An antibody against the strands and loops of GrpE

A protein surface that mixes charged side chains, exposed rings and backbone groups poses a chemical problem: a binder must cover the nonpolar parts while compensating the polar ones for the water they lose. The target here is GrpE, a nucleotide exchange factor for the chaperone DnaK, and the binder is an antibody Fv. All structures and changes in binding described here come from computation, not from measurement.

Target sequence: MAKKQKTKKEACDCETIKTELEASAMLAEERLNRIKYLQAEFENYKKGLDRQKEQFEASANKNLIKELLPIIDDMEAAADLSGSEEAKKGYELMLKKLLGTLARIGLKHIECEGKKFDPYYHEAMLSEESEKPEGTVLEELQKGYTLNSSVIRHSKVKVAKNKKHESKEGVEIHGRE

Starting antibody: VH: QVQLVQSGAEVKKPGSSVKVSCKASGGTFSNAIVSWVRQAPGQGLEWMGWIVPNVGLANYAQKFQGRVIITADESSNTAYMELNSLKSEDTAVYYCAKVMDRNPDDPDGSSGGALDIWGQGTMVTVSS VL: DIVLTQTPLSLPVSLGDQASISCRSSQSVVYPDGIYLLHWYLQKPGQSPKLLIYKVSNRASGVPDRFSGSGSGTDFTLKISRVEAEDLGVYFCSQYSPEDGTTFGAGTKLELK

Structure prediction before any mutation:
């Protein structure tokens, strides 16, 4: 009686239980796949946040260093205008130490003298007639800098202008007739 | 909200010259670089040159050297492109475009000559 | 002279597809610290060109994040993750160099198949 009832119940319930177990196993697998998908989405979101944090940290010094650049310019001018060689050397030593510290952070001076004008690095402030090729940087008027590959201040430059072009206009305009 | 407004369409004879104007509206060219780019019907873009208006420094594509003169009048916020000795193959739409201003929030700090504001274009037709 | 070669010249797509456009420079023009002055523009029919991407990977103001740029050396790519109707038109790459100025590719027409 108990054995048959177990066997009868087990036979009838066995097919039902097997079907329910398969359905439950499929649901469990589906939920596991959803968890893996959500975990991947979370990891991607976290990577995105880490990139934003790195970008913020990389740029955090940018505004401060931009504010320091005019002060560095003034210290260079003060060194050039110093009345004694000892004062001049003192300014130059302090500037060298300051610029060395900023260089370790990623600040680099833009080399521009004698090079062709490049709008990526340079801002042209004035021009001068010269025998050099048109657009050659004749003089650095204000130092430009990069910070970690980013141009944080363009070099302000004087550029060469072709006298031959202006001579043509002058001859046409003379009105001596 | 700077806009570039170009002069109207022109029809020219071969051998003549054309001078297209490009005026900044709602702003100024100050510290800008202005490029000139043309597009023949059904064709791609062809760079002609640029100018730094505040100093009058122009740079020309080799193809146009000797035929094109790019000038600017900073006081009127107007750039000009003059193309001489016109031929039928010079039939094109001529655009002026402003180099993107330096964005202090840009991680790279400089646009690298990218042209972010374009004029509406000026159709120049060269036919006999 | 620098030549920019775009491939393909015509790219038929369905809306929602991913699109990829290649720009190959005939010579590498690199600025210090690995900077390339390579830009992407879209010209819709009857309109002036519009800046999409500057310096390889930087999106211009107002450009949706479905546009992305990548590349280095001589090989550069513009990708559109899901093409929308407003994305149809001709795409141009350009490169600036101190010697040659600006050079444009021939264009890639993105069109419905």
């Amino acid at each position: 009686m108990a054995k048959k009832q177990k066997t009868k119940k087990e036979a009838c319930d066995c097919e039902t239980i097997k079907t329910e177990l398969e359905a439950s196993a499929m649901l469990a697998e589906e939920r596991l796949n959803r968890i893996k998908y959500l975990q991947a989405e979370f990891e991607n979101y976290k990577k995105g946040l880490d990139r934003q944090k790195e970008q913020f940290e990389a740029s955090a010094n940018k505004n401060l260093i931009k504010e320091l650049l005019p002060i560095i310019d003034d210290m260079e001018a003060a060194a050039d205008l110093s009345g004694s060689e000892e004062a001049k050397k003192g300014y130059e030593l302090m500037l060298k130490k300051l610029l060395g510290t900023l260089a370790r952070i990623g600040l680099k001076h833009i080399e521009c003298e004698g090079k062709k004008f490049d709008p990526y690095y340079h801002e042209a402030m004035l021009s001068e007639e010269s025998e050099k090729p048109e657009g050659t940087v004749l003089e650095e008027l204000q130092k430009g800098y990069t910070l970690n590959s980013s141009v944080i201040r363009h070099s302000k430059v004087k550029v060469a202008k072709n006298k031959k072009h202006e001579s043509k206009e002058g001859v046409e305009i003379h009105g001596r007739e | 909200q700077v806009q570039l407004v170009q002069s109207g369409a022109e029809v020219k004879k071969p051998g003549s010259s054309v001078k297209v104007s490009c005026k900044a509206s709602g702003g100024t060219f100050s510290n800008a670089i202005v490029s000139w780019v043309r597009q023949a019907p059904g064709q791609g873009l062809e760079w002609m040159g640029w100018i730094v208006p505040n100093v009058g420094l122009a740079n020309y594509a080799q193809k146009f050297q000797g035929r094109v003169i790019i000038t600017a009048d900073e006081s009127s916020n107007t750039a000009y492109m003059e193309l001489n000795s016109l031929k039928s193959e010079d039939t094109a739409v001529y655009y002026c475009a402003k180099v993107m201003d330096r964005n202090p929030d840009d991680p790279d700090g400089s646009s690298g000559g990218a042209l972010d504001i374009w004029g509406q274009g000026t159709m120049v037709t060269v036919s006999s | 002279d620098i030549v920019l070669t775009q491939t393909p010249l015509s790219l038929p797509v369905s809306l929602g597809d991913q699109a990829s456009i290649s720009c190959r420079s005939s010579q590498s023009v690199v600025y210090p610290d690995g900077i390339y002055l390579l830009h992407w523009y879209l010209q819709k029919p009857g309109q002036s060109p519009k800046l999409l991407i500057y310096k390889v990977s930087n999106r211009a103001s107002g450009v949706p994040d479905r546009f992305s740029g990548s590349g280095s050396g001589t090989d550069f790519t513009l990708k559109i993750s899901r093409v929308e109707a407003e994305d149809l038109g001709v795409y141009f790459c350009s490169q600036y160099s101190p010697e040659d100025g600006t050079t444009f590719g021939a264009g890639t027409k993105l069109e419905l198949k």

Numbering runs sequentially along each chain, without an antibody numbering scheme. Each round modifies the reference, the best design so far, and is compared with it.

Round 1 combines R to Y at heavy-chain position 102 with P to F at light-chain position 98. The CDR-H3 arginine lies against target R153 and H154, hydrogen bonding to the latter, and the CDR-L3 proline's backbone bonds to target K116. Predicted binding is about unchanged, and neither substitution is kept. Y102 bonds to the backbone of target V151 and I152, while F98 rests on target K116 and D118, apparently an even exchange of contacts.

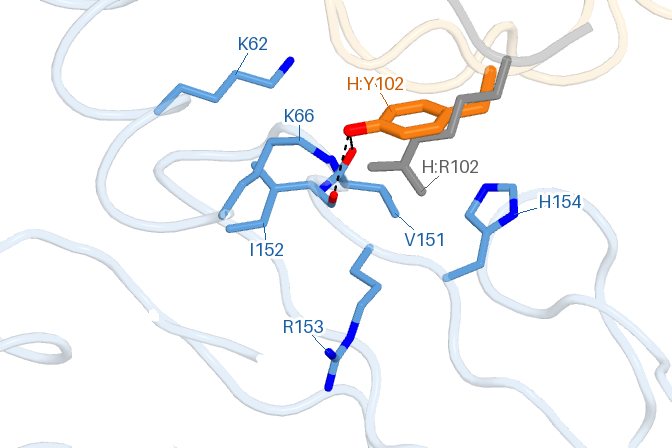
R to Y at heavy-chain position 102, with the old side chain gray, the new one orange, and target residues including V151, I152 and H154 blue. Dashes in these pictures mark polar contacts in a single prediction; only those that persist from model to model count as bonds in the text.

Round 2 changes G to L at heavy-chain position 109, where the CDR-H3 glycine only grazes target K62, S150 and V151. This is predicted to improve binding and gives a new reference. L109 packs against target I152 and forms a backbone-to-backbone hydrogen bond with V151. The leucine probably covers nonpolar surface while steadying the loop against this strand.

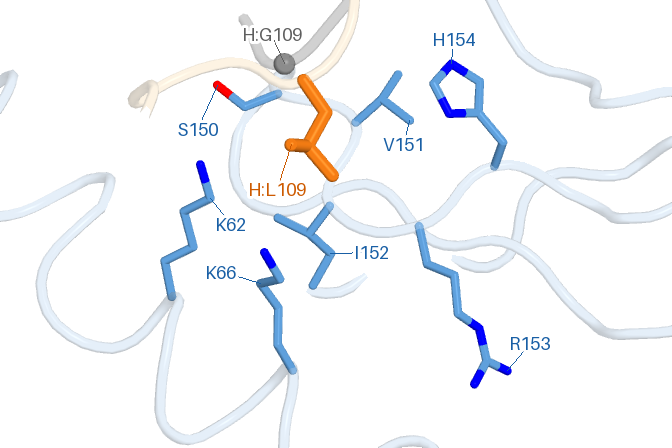
G to L at heavy-chain position 109, with target S150, V151 and I152.

Round 3 pairs V to F at heavy-chain position 55 with D to A at light-chain position 33. The CDR-H2 valine contacts target A124 and L126, and the CDR-L1 aspartate contacts target S149. The modelled interface deteriorates severely, and the pair is discarded. No reliable binding arrangement emerges. A ring may be too large for the valine's place, but the alanine could also be responsible.

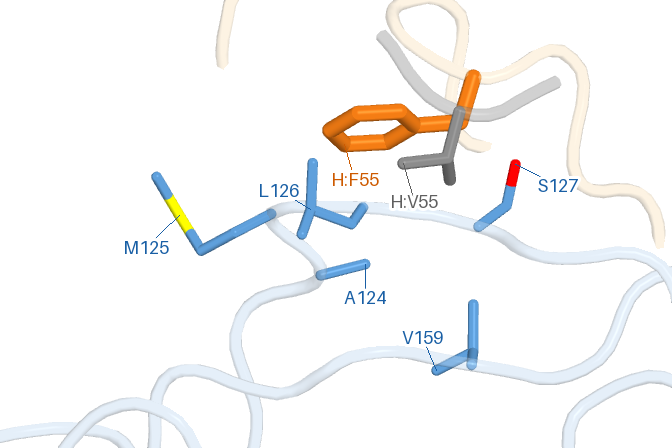
V to F at heavy-chain position 55, with target A124, M125 and L126.

Round 4 tests R to Y at heavy-chain position 102 alone, where the arginine now simply leans on target H154. The substitution is predicted to be harmless but no help, so the reference stands. Tyrosine leans on the same histidine, suggesting that either large side chain can cover it.

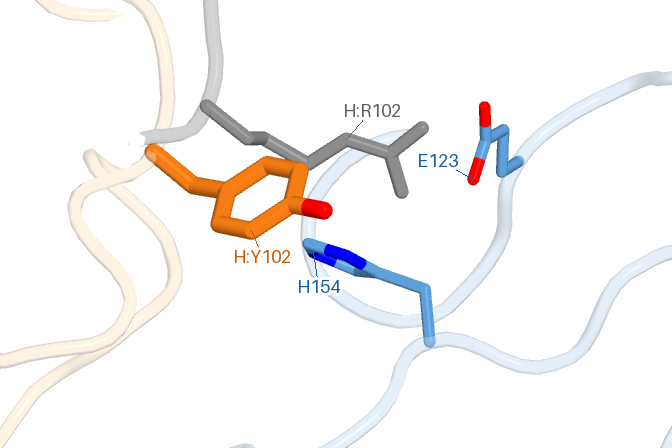
R to Y at heavy-chain position 102, with target E123 and H154.

Round 5 makes two heavy-chain substitutions, W to V at position 50 and P to K at position 104. The CDR-H2 tryptophan packs against target F117, while the CDR-H3 proline brushes target K66. Together they are predicted to impair binding and are dropped. Neither new residue holds a lasting contact. Lost aromatic packing is a plausible cause, although lysine also removes proline's rigidity and brings positive charge near a target lysine.

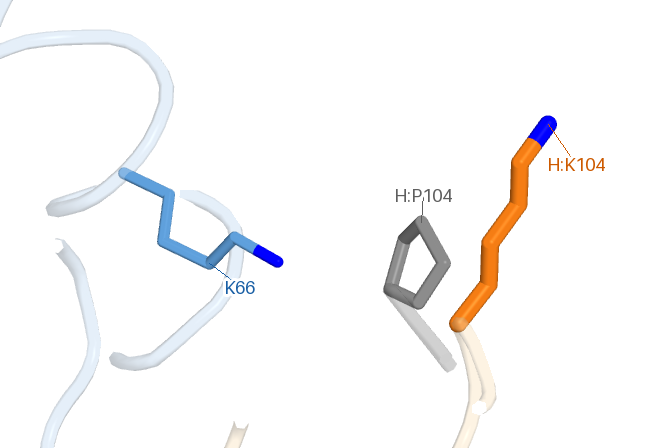
P to K at heavy-chain position 104, with target K66.

Round 6 changes P to E at heavy-chain position 107 and G to L at heavy-chain position 113, both in CDR-H3. The proline's backbone bonds to target K62, and the glycine has no persistent contact. The modelled interface improves, and both enter the reference. E107 preserves the backbone bond, while L113 and heavy-chain W50 now pack against target P119. Burial of that proline and an acid near a lysine could each contribute.

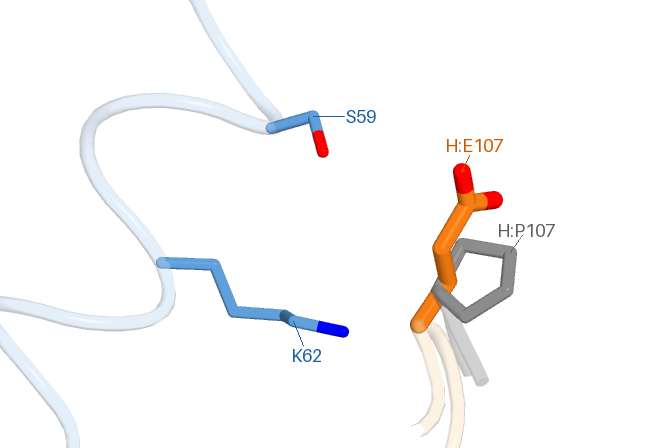
P to E at heavy-chain position 107, with target S59 and K62.

Round 7 substitutes Y to R at light-chain position 31. This CDR-L1 tyrosine hydrogen bonds to target D118 and packs against D118, Y120 and Y121. The change is predicted to be harmful, and tyrosine stays. Arginine forms a salt bridge with D118 and still meets Y120, but packing on Y121 disappears, as does the bond from heavy-chain S110 to the backbone of Y120. An exposed ion pair seems a poor replacement for a ring that fits several neighbours.

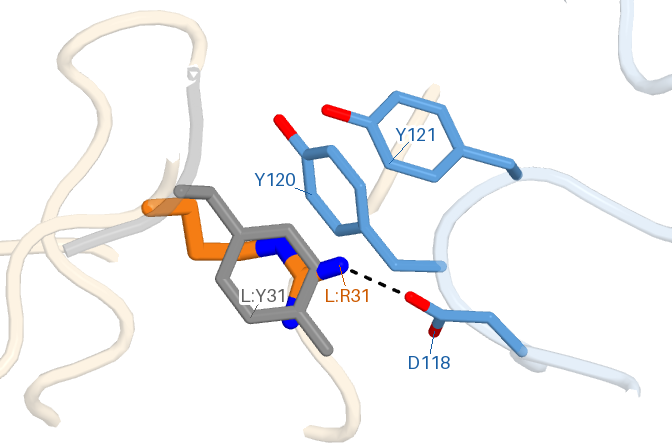
Y to R at light-chain position 31, with target D118, Y120 and Y121.

Round 8 joins N to V at heavy-chain position 54 with P to R at light-chain position 98. The CDR-H2 asparagine bonds to the backbone of target A124, and the proline skims target K116 and D118. Predicted binding stays level, leaving the reference in place. Both new side chains make only marginal contact. The A124 bond may be dispensable, or offset by gains elsewhere, including a salt bridge from heavy-chain E107 to target K62.

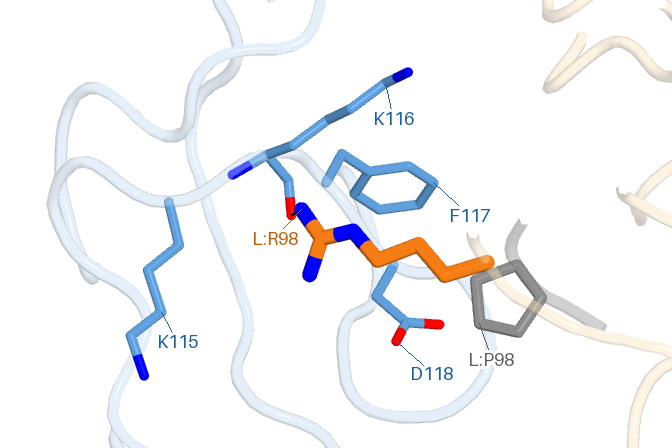
P to R at light-chain position 98, with target K116 and D118.

Round 9 introduces D to W at heavy-chain position 106 and P to L at light-chain position 32. The CDR-H3 aspartate bonds through its backbone to target K62, and the CDR-L1 proline just reaches target Y121. The pair is predicted to impair binding and is set aside. W106 keeps the backbone bond and L32 packs against Y121, but light-chain Y31 loses its packing on target D118. Leucine may crowd that tyrosine, or removing negative charge near K62 may be costly.

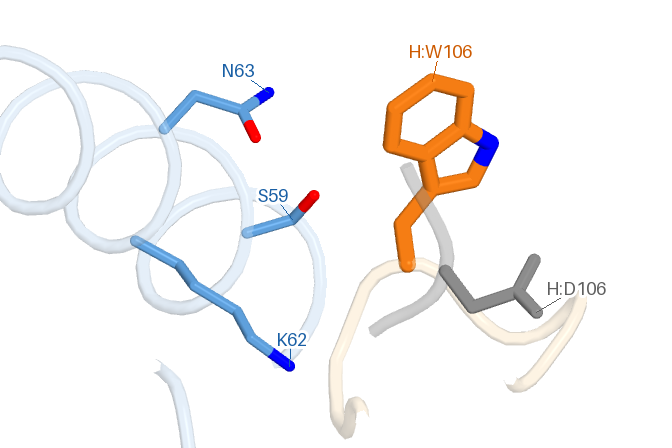
D to W at heavy-chain position 106, with target S59, K62 and N63.

Round 10 changes P to G at light-chain position 32 and D to Y at light-chain position 33. The proline has little contact with target Y121, while the aspartate forms a salt bridge with target K108 and lies against S149. The combination is predicted to be helpful and becomes the reference. G32 makes no stable contact, Y33 bonds through its backbone to target S149, and light-chain Y96 gains a hydrogen bond to target D118. A more flexible loop may settle better, despite losing the salt bridge.

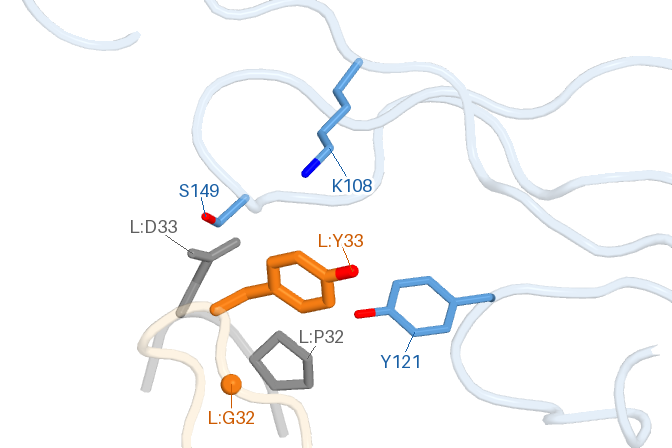
D to Y at light-chain position 33 and P to G at light-chain position 32, with target K108, Y121 and S149.

Round 11 combines N to D at heavy-chain position 54 with D to I at heavy-chain position 108. The asparagine bonds to the backbone of target A124. The CDR-H3 aspartate bonds to target Y120 and the backbone of V151, and packs against Y120 and S150. Predicted binding is greatly impaired, and neither is retained. Both positions lose steady contact, and the loop's backbone bonds from heavy-chain P104 and D106 to target K62 vanish. Isoleucine cannot reproduce the aspartate's side-chain hydrogen bonding, a likely cause, though the new charge at 54 may share the blame.

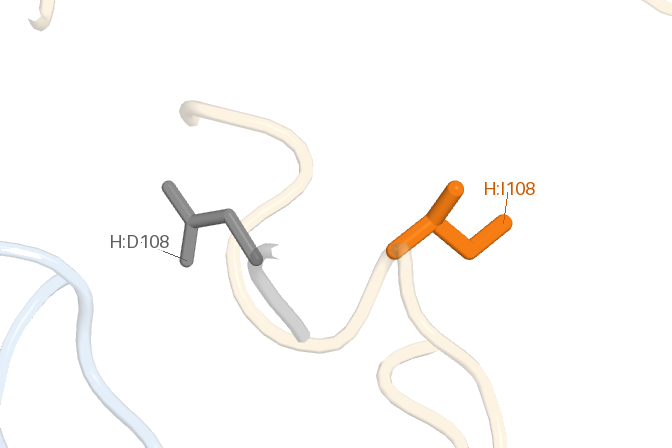
D to I at heavy-chain position 108, with the old binder laid onto the new pose and no target residue close enough to draw.

Round 12 pairs P to V at heavy-chain position 53 with Y to E at light-chain position 33. The CDR-H2 proline has no regular target contact, and the tyrosine's backbone bonds to target S149. The modelled interface improves, and both are carried forward. V53 stays clear of the target and E33 only brushes S149, while heavy-chain R102 gains a hydrogen bond to target H154. The contacts do not readily explain the gain.

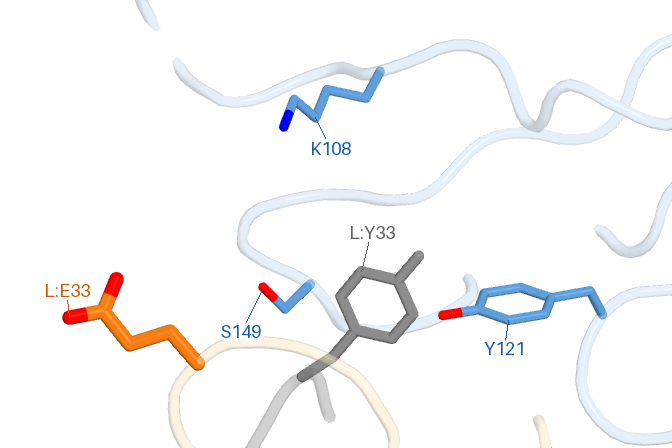
Y to E at light-chain position 33, with target K108, Y121 and S149.

Round 13 makes N to Y at heavy-chain position 54 and V to I at heavy-chain position 55. The asparagine bonds to the backbone of target A124, and the valine sits against target A124 and L126. These are predicted to be harmful together, so the reference holds. Y54 trades the hydrogen bond for packing on target M125, and I55 keeps the valine's partners. Since round 8 tolerates losing that bond, added bulk is the likelier problem.

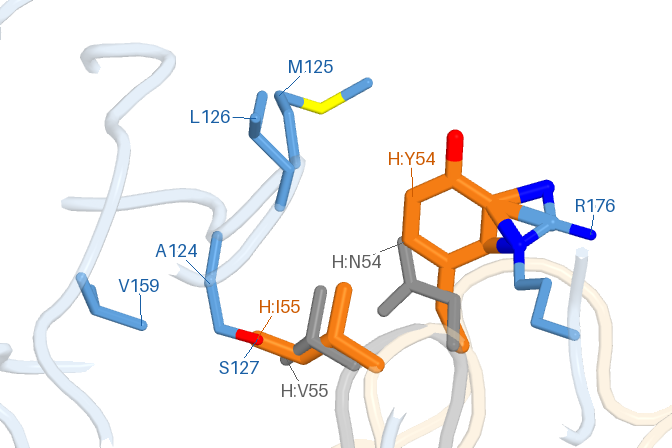
V to I at heavy-chain position 55 and N to Y at heavy-chain position 54, with target A124, M125 and L126.

Round 14 changes D to N at heavy-chain position 105 and P to N at light-chain position 98. The CDR-H3 aspartate has no sustained contact, and the proline grazes target D118. The predicted effect is neutral, and neither is adopted. N105 brushes target K62, while N98 bonds to target K116 and F117 and packs against D118. Heavy-chain R102 loses its salt bridge to target E123 and its bond to H154, perhaps cancelling those gains.

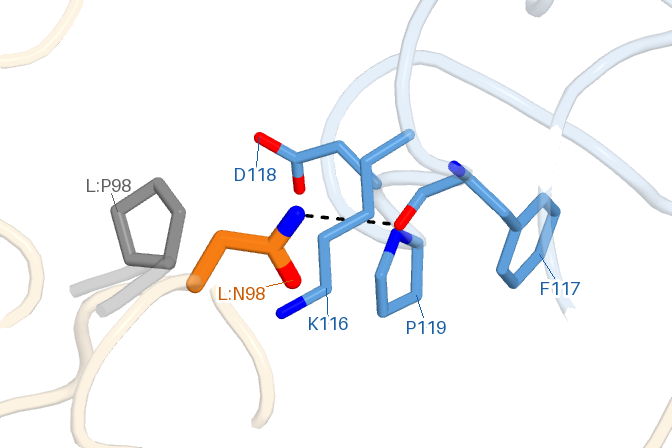
P to N at light-chain position 98, with target K116, F117 and D118.

The best design is the reference from round 12, predicted to bind far better than the start, with a confidently modelled interface. It carries heavy-chain V53, E107, L109 and L113, and light-chain G32 and E33.

Final antibody: VH: QVQLVQSGAEVKKPGSSVKVSCKASGGTFSNAIVSWVRQAPGQGLEWMGWIVVNVGLANYAQKFQGRVIITADESSNTAYMELNSLKSEDTAVYYCAKVMDRNPDDEDLSSGLALDIWGQGTMVTVSS VL: DIVLTQTPLSLPVSLGDQASISCRSSQSVVYGEGIYLLHWYLQKPGQSPKLLIYKVSNRASGVPDRFSGSGSGTDFTLKISRVEAEDLGVYFCSQYSPEDGTTFGAGTKLELK

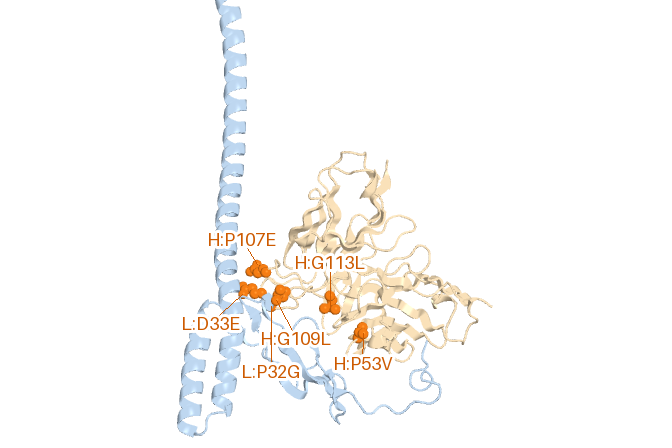
The final complex, with the target pale blue, the binder pale orange, and side chains that differ from the start as orange spheres.

The predictions favor nonpolar cover for target F117 and P119, supplied by heavy-chain I33, W50, V52, L57 and L113 and light-chain Y96. They favor an aromatic hydrogen-bond donor at light-chain 31, facing target D118, Y120 and Y121. Along the target's S150 to I152 strand, they favor leucine at heavy-chain 109, flanked by small polar side chains, D108 and S110. Acidic heavy-chain residues at 106 and 107 appear compatible with target K62, while heavy-chain 102 and light-chain 98 tolerate some variety without gain.

The clearest thing to avoid is trading the light-chain Y31 ring for arginine. Paired substitutions also caution, less conclusively, against enlarging heavy-chain 54 and 55, shrinking heavy-chain W50, making heavy-chain 108 nonpolar, or adding bulk at heavy-chain 106 and light-chain 32.